# Designing a minibinder against a RelE/ParE family toxin

The target is a type II toxin-antitoxin system RelE/ParE family toxin from Nitrososphaerota.

Target sequence: MNEVKGGLKFMRFFGSLQKSDRFYKEIDSIPETVRDNPQIGDRIQYERIPKCYIAVYGIPNLFRVELSRGWRLVYSLTGKQDQKTIYILEIFDHKDYERRFRY

Starting binder: DLEEIEKELKDLINFLEDFLDNFDEFVEVQKENGNSKFSESYFSKLRKFLEEAYKEAQRLLERIKKEAQ

Co-folded model of the target and the binder:
Amino acid sequence: MNEVKGGLKFMRFFGSLQKSDRFYKEIDSIPETVRDNPQIGDRIQYERIPKCYIAVYGIPNLFRVELSRGWRLVYSLTGKQDQKTIYILEIFDHKDYERRFRY
Amino acid sequence: DLEEIEKELKDLINFLEDFLDNFDEFVEVQKENGNSKFSESYFSKLRKFLEEAYKEAQRLLERIKKEAQ
């Protein structure tokens, strides 16, 4: 069975949302979605992973999920094929995403 | 080469800014991994050191930009 963990930034953002917000419902559905299908995100080339994520989290990979209104969520996968751990790092709007990924 | 040094310095500044923005997460990861040999005093000193490095890198970048003009 796959496991989903939320990083501090993700948990803080999610905790700040009103439950009546349509965006809350969209984000609330993501943990189960990625647990059931960990490959749903777009894989980010290793060379394009922000170096801070490697330094801070020690992750081997990074995936991106596009959300409504240009928001994006990023997660990492570890573990074996039938026992993956999904670690959700951040969720950000378009501006903050581009700043983190600095293209 | 001055242009290459400027590029390297910008990359360092961006990394320091991002690492500082994620410092709380770094601390939590260290605690979760059982690397508890690091005290709160150690983390406070490390954060302060990174903040000073960030400021000094920004000052150096500004000097290099002026010299390139």

All structures and binding outcomes here are computed predictions, not measurements.

## 1. Mutant F19L+D21M+E25Y+F26Y

Q: Binder F19 and F26 rest on target V56, D21 pairs with target K9 and R100, and E25 hydrogen-bonds to the K9 backbone. What does replacing all four do?

A: It is predicted to weaken binding greatly, and no reliable pose emerges. Losing two acids that face basic residues and backbone may contribute.

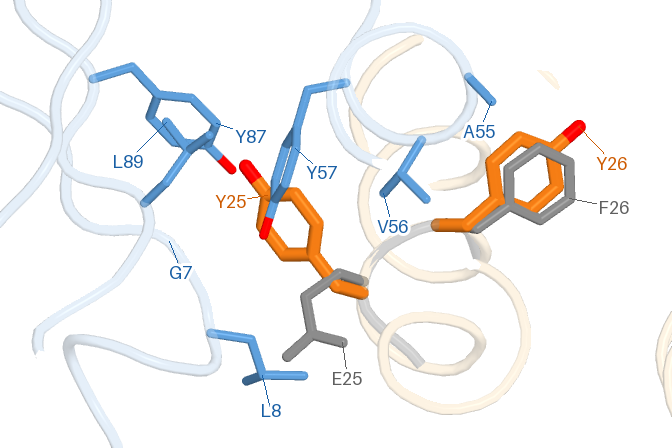
E25Y+F26Y, overlaid on the earlier pose near target L8, V56 and Y57, with old side chains gray, new ones orange and target residues blue. Throughout, dashed lines are the polar contacts of just the one model drawn; a bond that most other predictions lack is treated as absent in the text.

## 2. Mutant E17K+E25F+E32R

Q: Binder E17 forms a salt bridge with target R102, E25 lies against L8, K9 and Y57, and E32 grazes Y87. How does the design fare without these acids?

A: The predicted effect is strongly negative, leaving the binder's placement uncertain. Added positive charge probably suits this basic surface poorly.

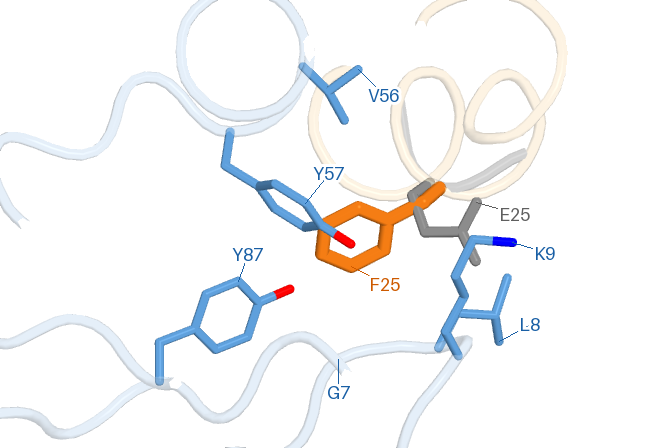
E25F, overlaid on the earlier pose beside target L8, K9 and Y57.

## 3. Mutant F15Q+D18L+E25D

Q: Binder F15 covers target K51, C52 and A55, D18 bridges R100 and R102, and E25 bonds to the K9 backbone. What follows from these replacements?

A: They are predicted to diminish binding sharply, with no dependable pose. Removing an aromatic ring and two salt bridges could explain this, though no replacement is tested alone.

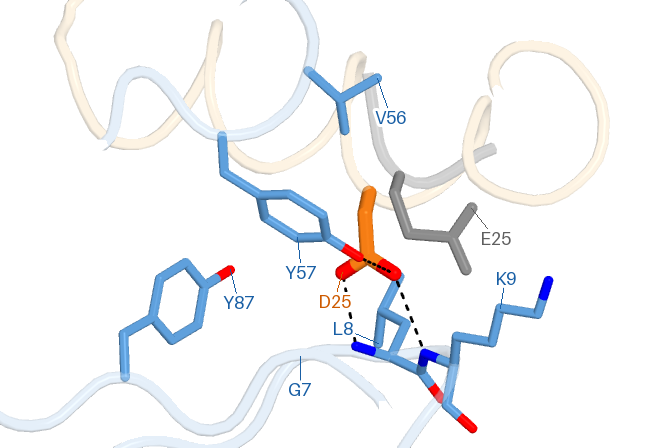
E25D near target L8, K9 and Y57.

## 4. Mutant F19Y+D21K+E25D

Q: Binder F19 touches target A55 and V56, D21 pairs with K9 and R100, and E25 meets L8, K9 and Y57. What happens when they change together?

A: The mutant is predicted to be highly deleterious and cannot be placed with confidence. A lysine facing target K9 and R100 would plausibly turn attraction into repulsion.

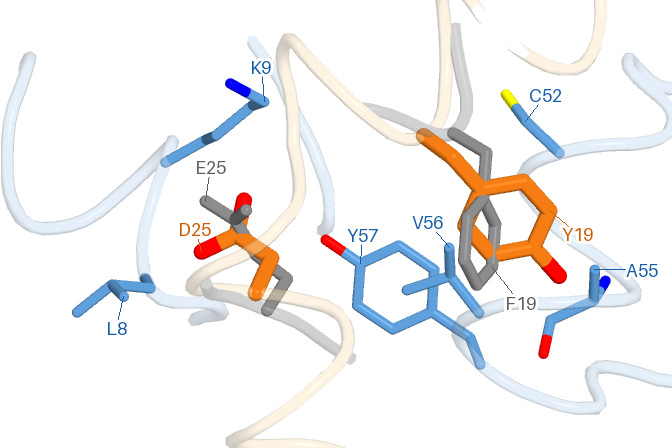
F19Y+E25D, overlaid on the earlier pose near target K9, A55, V56 and Y57.

## 5. Mutant E17A+D21A+E28F+V29T

Q: Binder E17 and D21 form salt bridges, while E28 touches target L8 and V29 touches Y57. What is the effect of this set?

A: It is predicted to weaken binding substantially. Binder F28 reaches target G7 and L8, and T29 keeps Y57, but neither alanine holds a contact. The pose shifts and binder D18 loses its bridge to target R100, suggesting that the acids help position the helix.

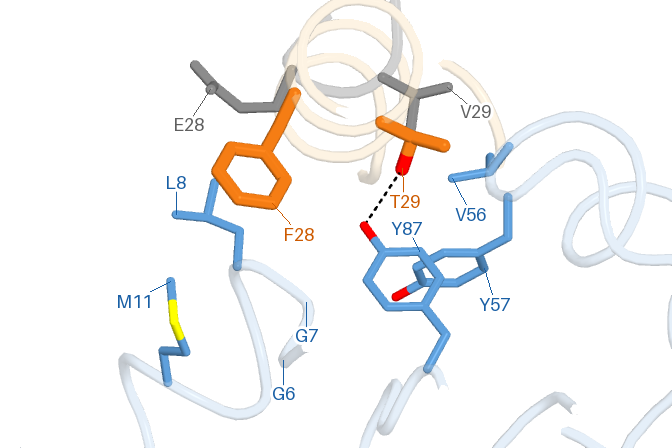
E28F+V29T near target G7, L8 and Y57.

## 6. Mutant I13V+N14Y+N22L

Q: Binder I13 has no steady target contact, N14 hydrogen-bonds to target R102, and N22 sits against K9 and V56. How do more hydrophobic residues at 14 and 22, with a smaller one at 13, perform?

A: The combination is predicted to strengthen binding and becomes the best design so far. Binder L22 nestles among target K9, C52, Y53, V56 and R100. Binder Y14 lies on R102 and bonds to it through its own backbone, while V13 stays out of contact. Binder E25 gains hydrogen bonds to target Y57 and the L8 backbone. Leucine filling a largely nonpolar hollow is a likely reason, but the three replacements share the credit.

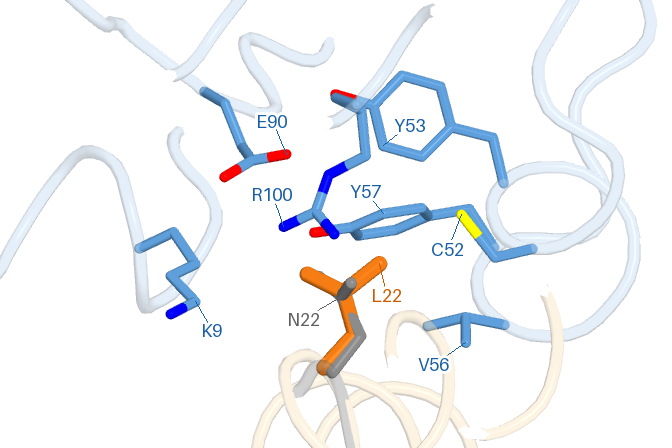
N22L among target K9, C52, Y53, V56 and R100.

## 7. Mutant F19V+D21W+F26Y

Q: Binder F19 and F26 flank target V56, and D21 pairs with K9 and R100 while lying near the like-charged E90. What do these replacements bring?

A: The predicted effect is very negative, and the model finds no trustworthy pose. Any relief from repulsion by target E90 is probably outweighed by lost salt bridges and altered packing.

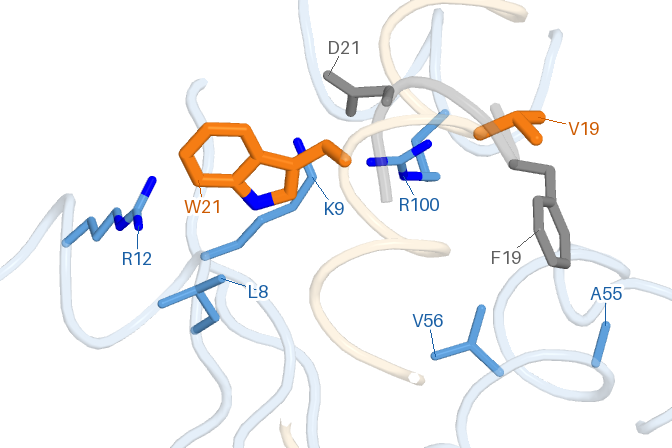
D21W+F19V near target K9, A55, V56 and R100.

## 8. Mutant D18E+L22V+E28Y

Q: Binder D18 bridges target R100 and R102, L22 fills the hollow beside V56, and E28 touches L8. What comes of resizing them?

A: Doing so is predicted to diminish binding markedly. Binder E18 pairs with target R99 and R100, V22 gains Y57 but loses K9 and R100, and Y28 stays on L8. Binder E17 also loses R102, although D11 picks it up. Side-chain length may matter even when charge or hydrophobicity is kept.

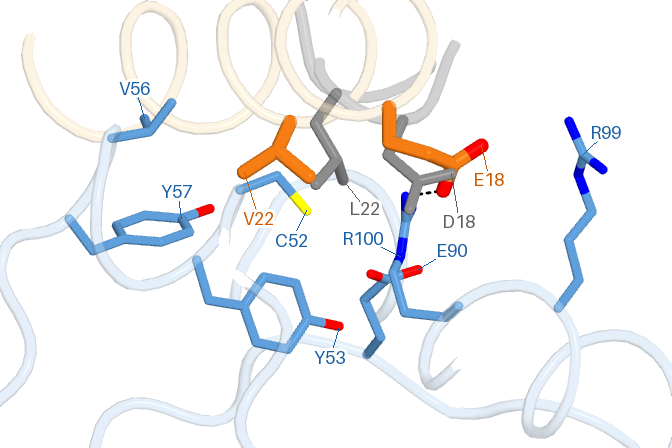
L22V+D18E near target C52, Y53, V56, R99 and R100.

## 9. Mutant D18N+V29G+E32A

Q: Binder D18 pairs with two target arginines, whereas V29 and E32 only brush the target around Y87. What if they become asparagine, glycine and alanine?

A: The predicted effect is negative. Binder N18 hydrogen-bonds to target R100 but forms no salt bridge, E17 loses its bridges too, and G29 and A32 hold no contact. Lost charge is a plausible cause, and glycine may also loosen the helix.

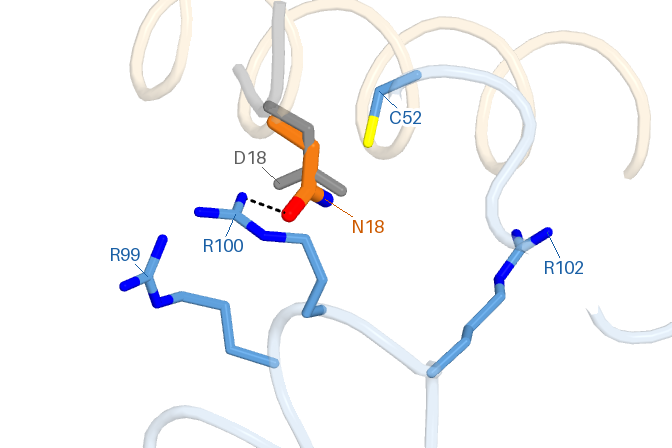
D18N beside target C52, R100 and R102.

## 10. Mutant Y14R+D18L+D21E+L22I

Q: Binder Y14, D18 and D21 line target R100 and R102, and L22 sits in the neighbouring hollow. How does this reworking turn out?

A: It is predicted to be strongly deleterious. Binder R14 bonds to the target R99 backbone, L18 trades salt bridges for packing, E21 pairs with R99 and R100, and I22 loses C52 and R100. Both binder F15 and F19 leave target A55, so the new contacts apparently fail to make up for the old.

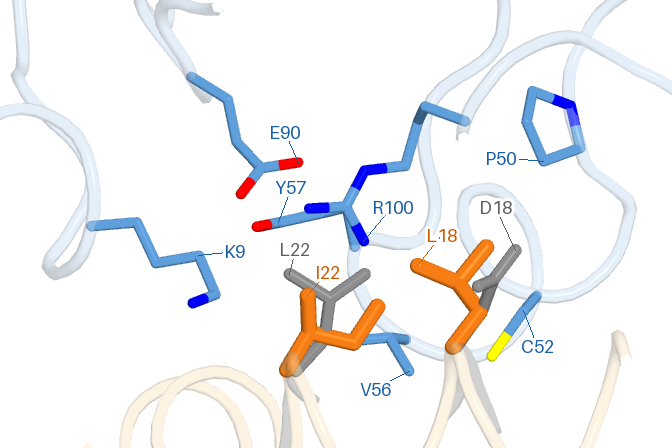
L22I+D18L near target K9, P50, C52, V56 and R100.

## 11. Mutant L9V+E25D+R47K+A68L

Q: Binder E25 hydrogen-bonds to target Y57 and the backbone of L8 and K9, while binder L9, R47 and A68 have no steady target contact. What do these four replacements do?

A: They are predicted to boost binding, and all carry forward in the best design so far. Binder D25 keeps those hydrogen bonds but no longer packs against K9, and the other three remain out of contact. Binder Y14 loses its backbone bond to target R102. The contacts do not explain the gain. Since E25D also appears in mutants 3 and 4, their other replacements now look the likelier cause of those losses.

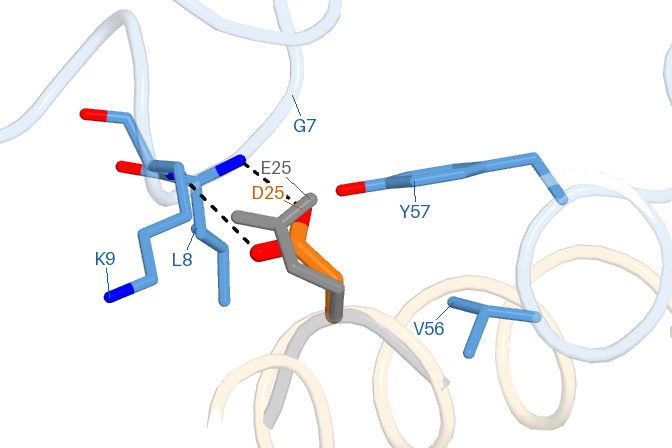
E25D beside target L8, K9 and Y57.

## 12. Mutant F19H+D25A+E28D+E32D

Q: Binder F19 covers target A55 and V56, D25 bonds to the L8–K9 backbone, E28 touches L8, and E32 skims K5. How does this mutant compare?

A: It is predicted to weaken binding considerably. Binder A25 only touches target Y57, H19 moves to C52, and F15 loses its packing. D28 stays on target L8, and D32 holds no contact. Alanine cannot accept side-chain hydrogen bonds, which probably adds to the cost of disturbing both phenylalanines.

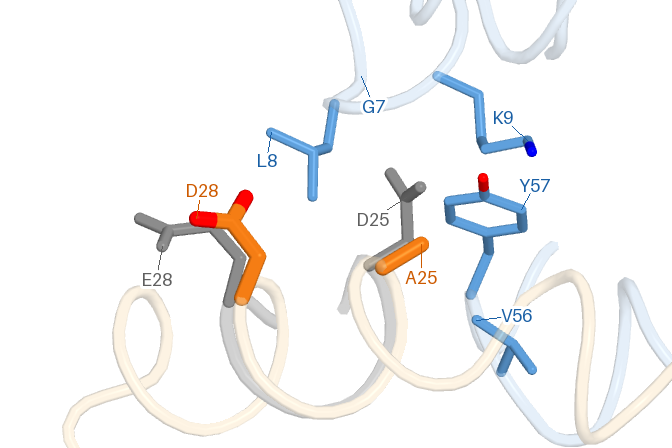
D25A+E28D near target L8, K9 and Y57.

## 13. Mutant Y14K+F26I+V29A

Q: Binder Y14 lies on target R102, F26 lies on V56, and V29 makes only glancing contacts. What results from replacing them?

A: A large negative effect is predicted. Binder K14 bonds to the target R99 and R100 backbone, I26 keeps V56, and A29 loses contact. Binder E17 and D18 both lose their bridges to target R102, perhaps because the nearby lysine upsets the charge pairing.

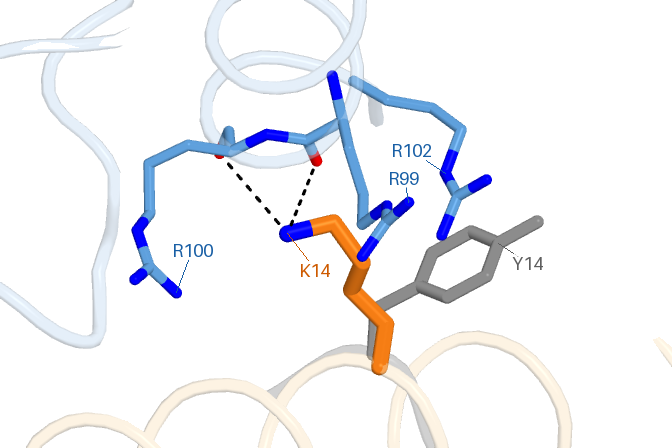
Y14K beside target R99, R100 and R102.

## 14. Mutant Y14M+D18G+D25Y+V29D

Q: Binder Y14 and D18 engage target R102, D25 bonds to the L8–K9 backbone and Y57, and V29 grazes V56. What happens with this set?

A: It is predicted to diminish binding greatly. Binder M14 keeps target R102, but G18 scarcely reaches the target, Y25 packs without hydrogen bonds, and D29 has no steady contact. Binder D24 also loses its bridge to target R12. Packing seems a poor substitute for the two aspartates' polar bonds.

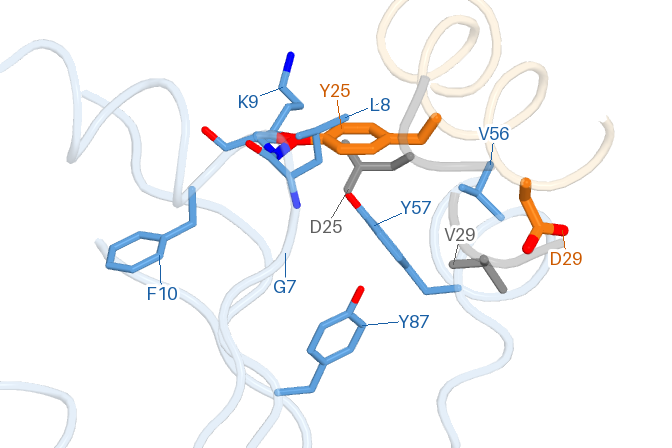
D25Y+V29D near target L8, K9, V56 and Y57.

## 15. Mutant D18N+F19I+L22E+D25Q

Q: Binder D18 and D25 make polar bonds on either side of F19 and L22, which pack against target V56. What does changing this stretch do?

A: The mutant is predicted to be severely deleterious, with no credible pose. It neutralizes two acids and puts a charge where leucine fills the hollow, either of which could be costly.

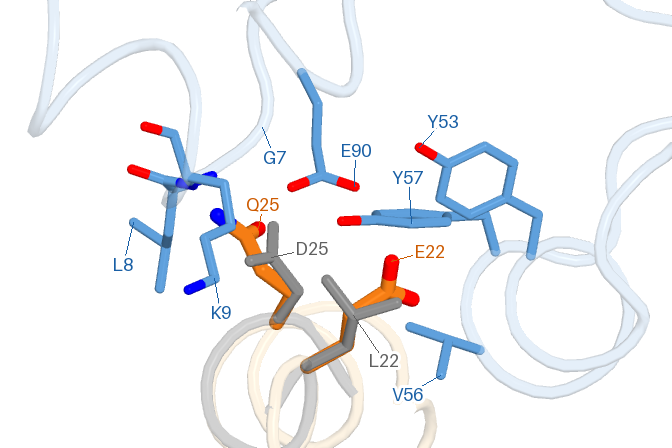
L22E+D25Q, overlaid on the earlier pose near target K9, Y53, V56 and Y57.

## 16. Mutant F15V+D25E+F26W+E28P

Q: Binder F15 covers target K51, C52 and A55, D25 and E28 meet L8, and F26 touches V56. How do these replacements fare?

A: They are predicted to weaken binding sharply. Binder E25 keeps the hydrogen bonds and W26 keeps target V56, but V15 merely brushes Y103 and P28 loses L8. Lost aromatic packing and a helix-straining proline are plausible causes.

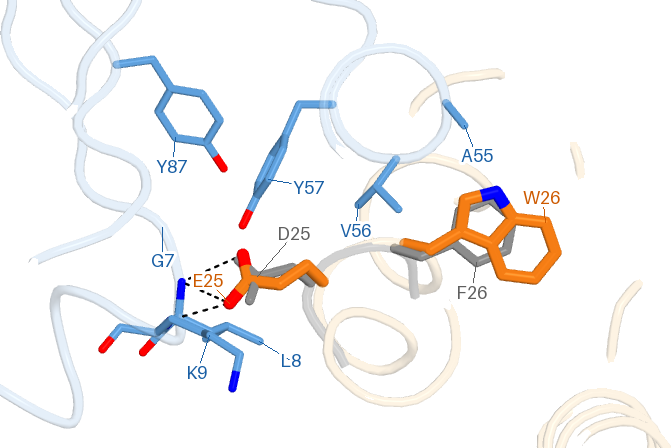
D25E+F26W near target L8, K9, V56 and Y57.

## 17. Mutant Y14W+D18N+F19A+E28R

Q: Binder Y14 and D18 contact target R102, F19 covers A55 and V56, and E28 touches L8. What is the outcome of exchanging them?

A: The predicted effect is heavily negative, and the pose is unresolved. The binder loses two acids and gains an arginine, while alanine probably leaves the nonpolar patch uncovered.

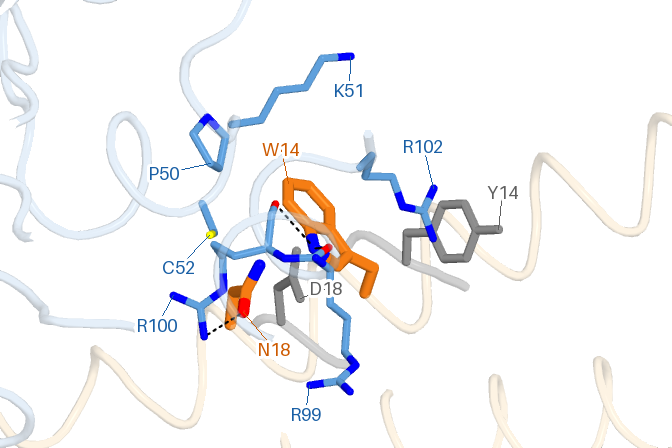
D18N+Y14W near target C52, R100 and R102.

## 18. Mutant F15Y+D18P+F26L

Q: Binder F15 packs around target C52, D18 bridges R100 and R102, and F26 meets V56. What do tyrosine, proline and leucine do here?

A: Together they are predicted to diminish binding substantially. Binder Y15 leaves its patch and just grazes target R102, P18 touches only C52, and L26 keeps V56. Proline removes the charge and may distort the helix, so tyrosine's own effect is unclear.

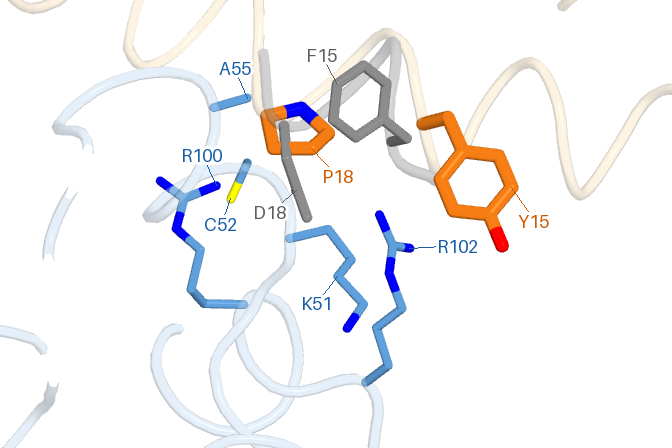
D18P+F15Y near target K51, C52, A55, R100 and R102.

## 19. Mutant F19G+D21S+V29A+E32Y

Q: Binder F19 covers target A55 and V56, D21 pairs with K9 and R100, and V29 and E32 touch only lightly. What follows when these change?

A: The set is predicted to be very deleterious. Binder G19 and A29 hardly touch the target, Y32 holds no contact, and S21 offers hydrogen bonds in place of salt bridges. Binder F15 also loses target C52 and A55, suggesting that the two phenylalanines support each other's packing.

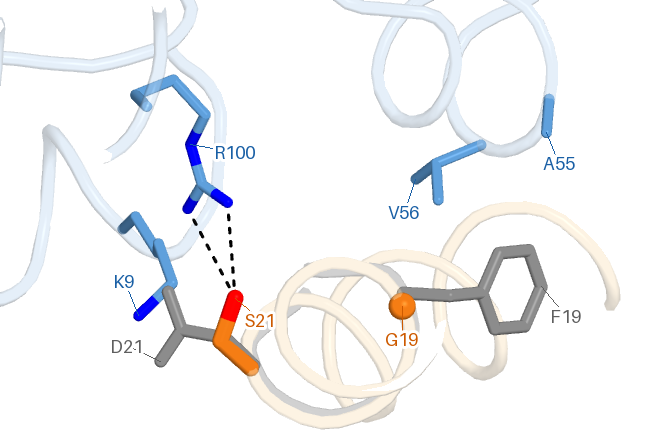
D21S+F19G near target K9, A55, V56 and R100.

## The best design and what the target wants

Mutant 11 is the best overall, carrying L9V+I13V+N14Y+N22L+E25D+R47K+A68L relative to the start. It has a confidently modelled interface and is predicted to bind more strongly than the starting binder.

Final binder: DLEEIEKEVKDLVYFLEDFLDLFDDFVEVQKENGNSKFSESYFSKLKKFLEEAYKEAQRLLERIKKELQ

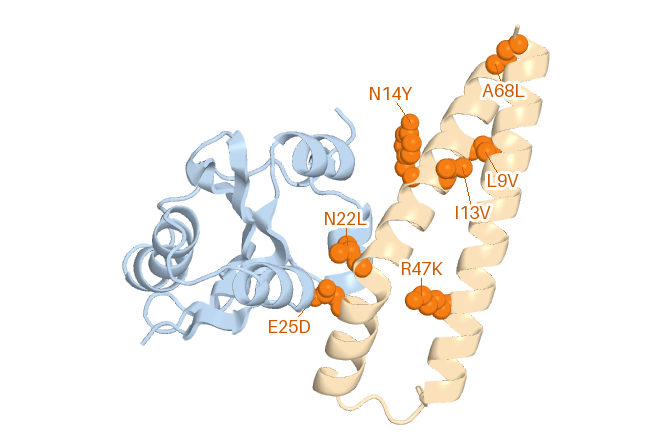
The final complex, with the target pale blue, the binder pale orange and side chains that differ from the start as orange spheres.

The predictions favor a first helix with a hydrophobic centre bordered by acids. Binder F15, F19 and F26 cover the target surface formed by K51, C52, A55 and V56. Leucine at binder position 22 fills the adjoining hollow, and Y14 rests on target R102.

Around that centre, binder E17, D18, D21 and D24 pair with target R102, R100, K9 and R12. Position 25 favors an acid, aspartate in the best design, that hydrogen-bonds to target Y57 and the L8–K9 backbone. Binder E28 adds contact with target L8.

Because replacements always come in groups, these preferences are inferences. The predictions argue against neutralizing or reversing the acids, replacing the phenylalanines, shrinking or charging position 22, and putting glycine or proline in the binding helix.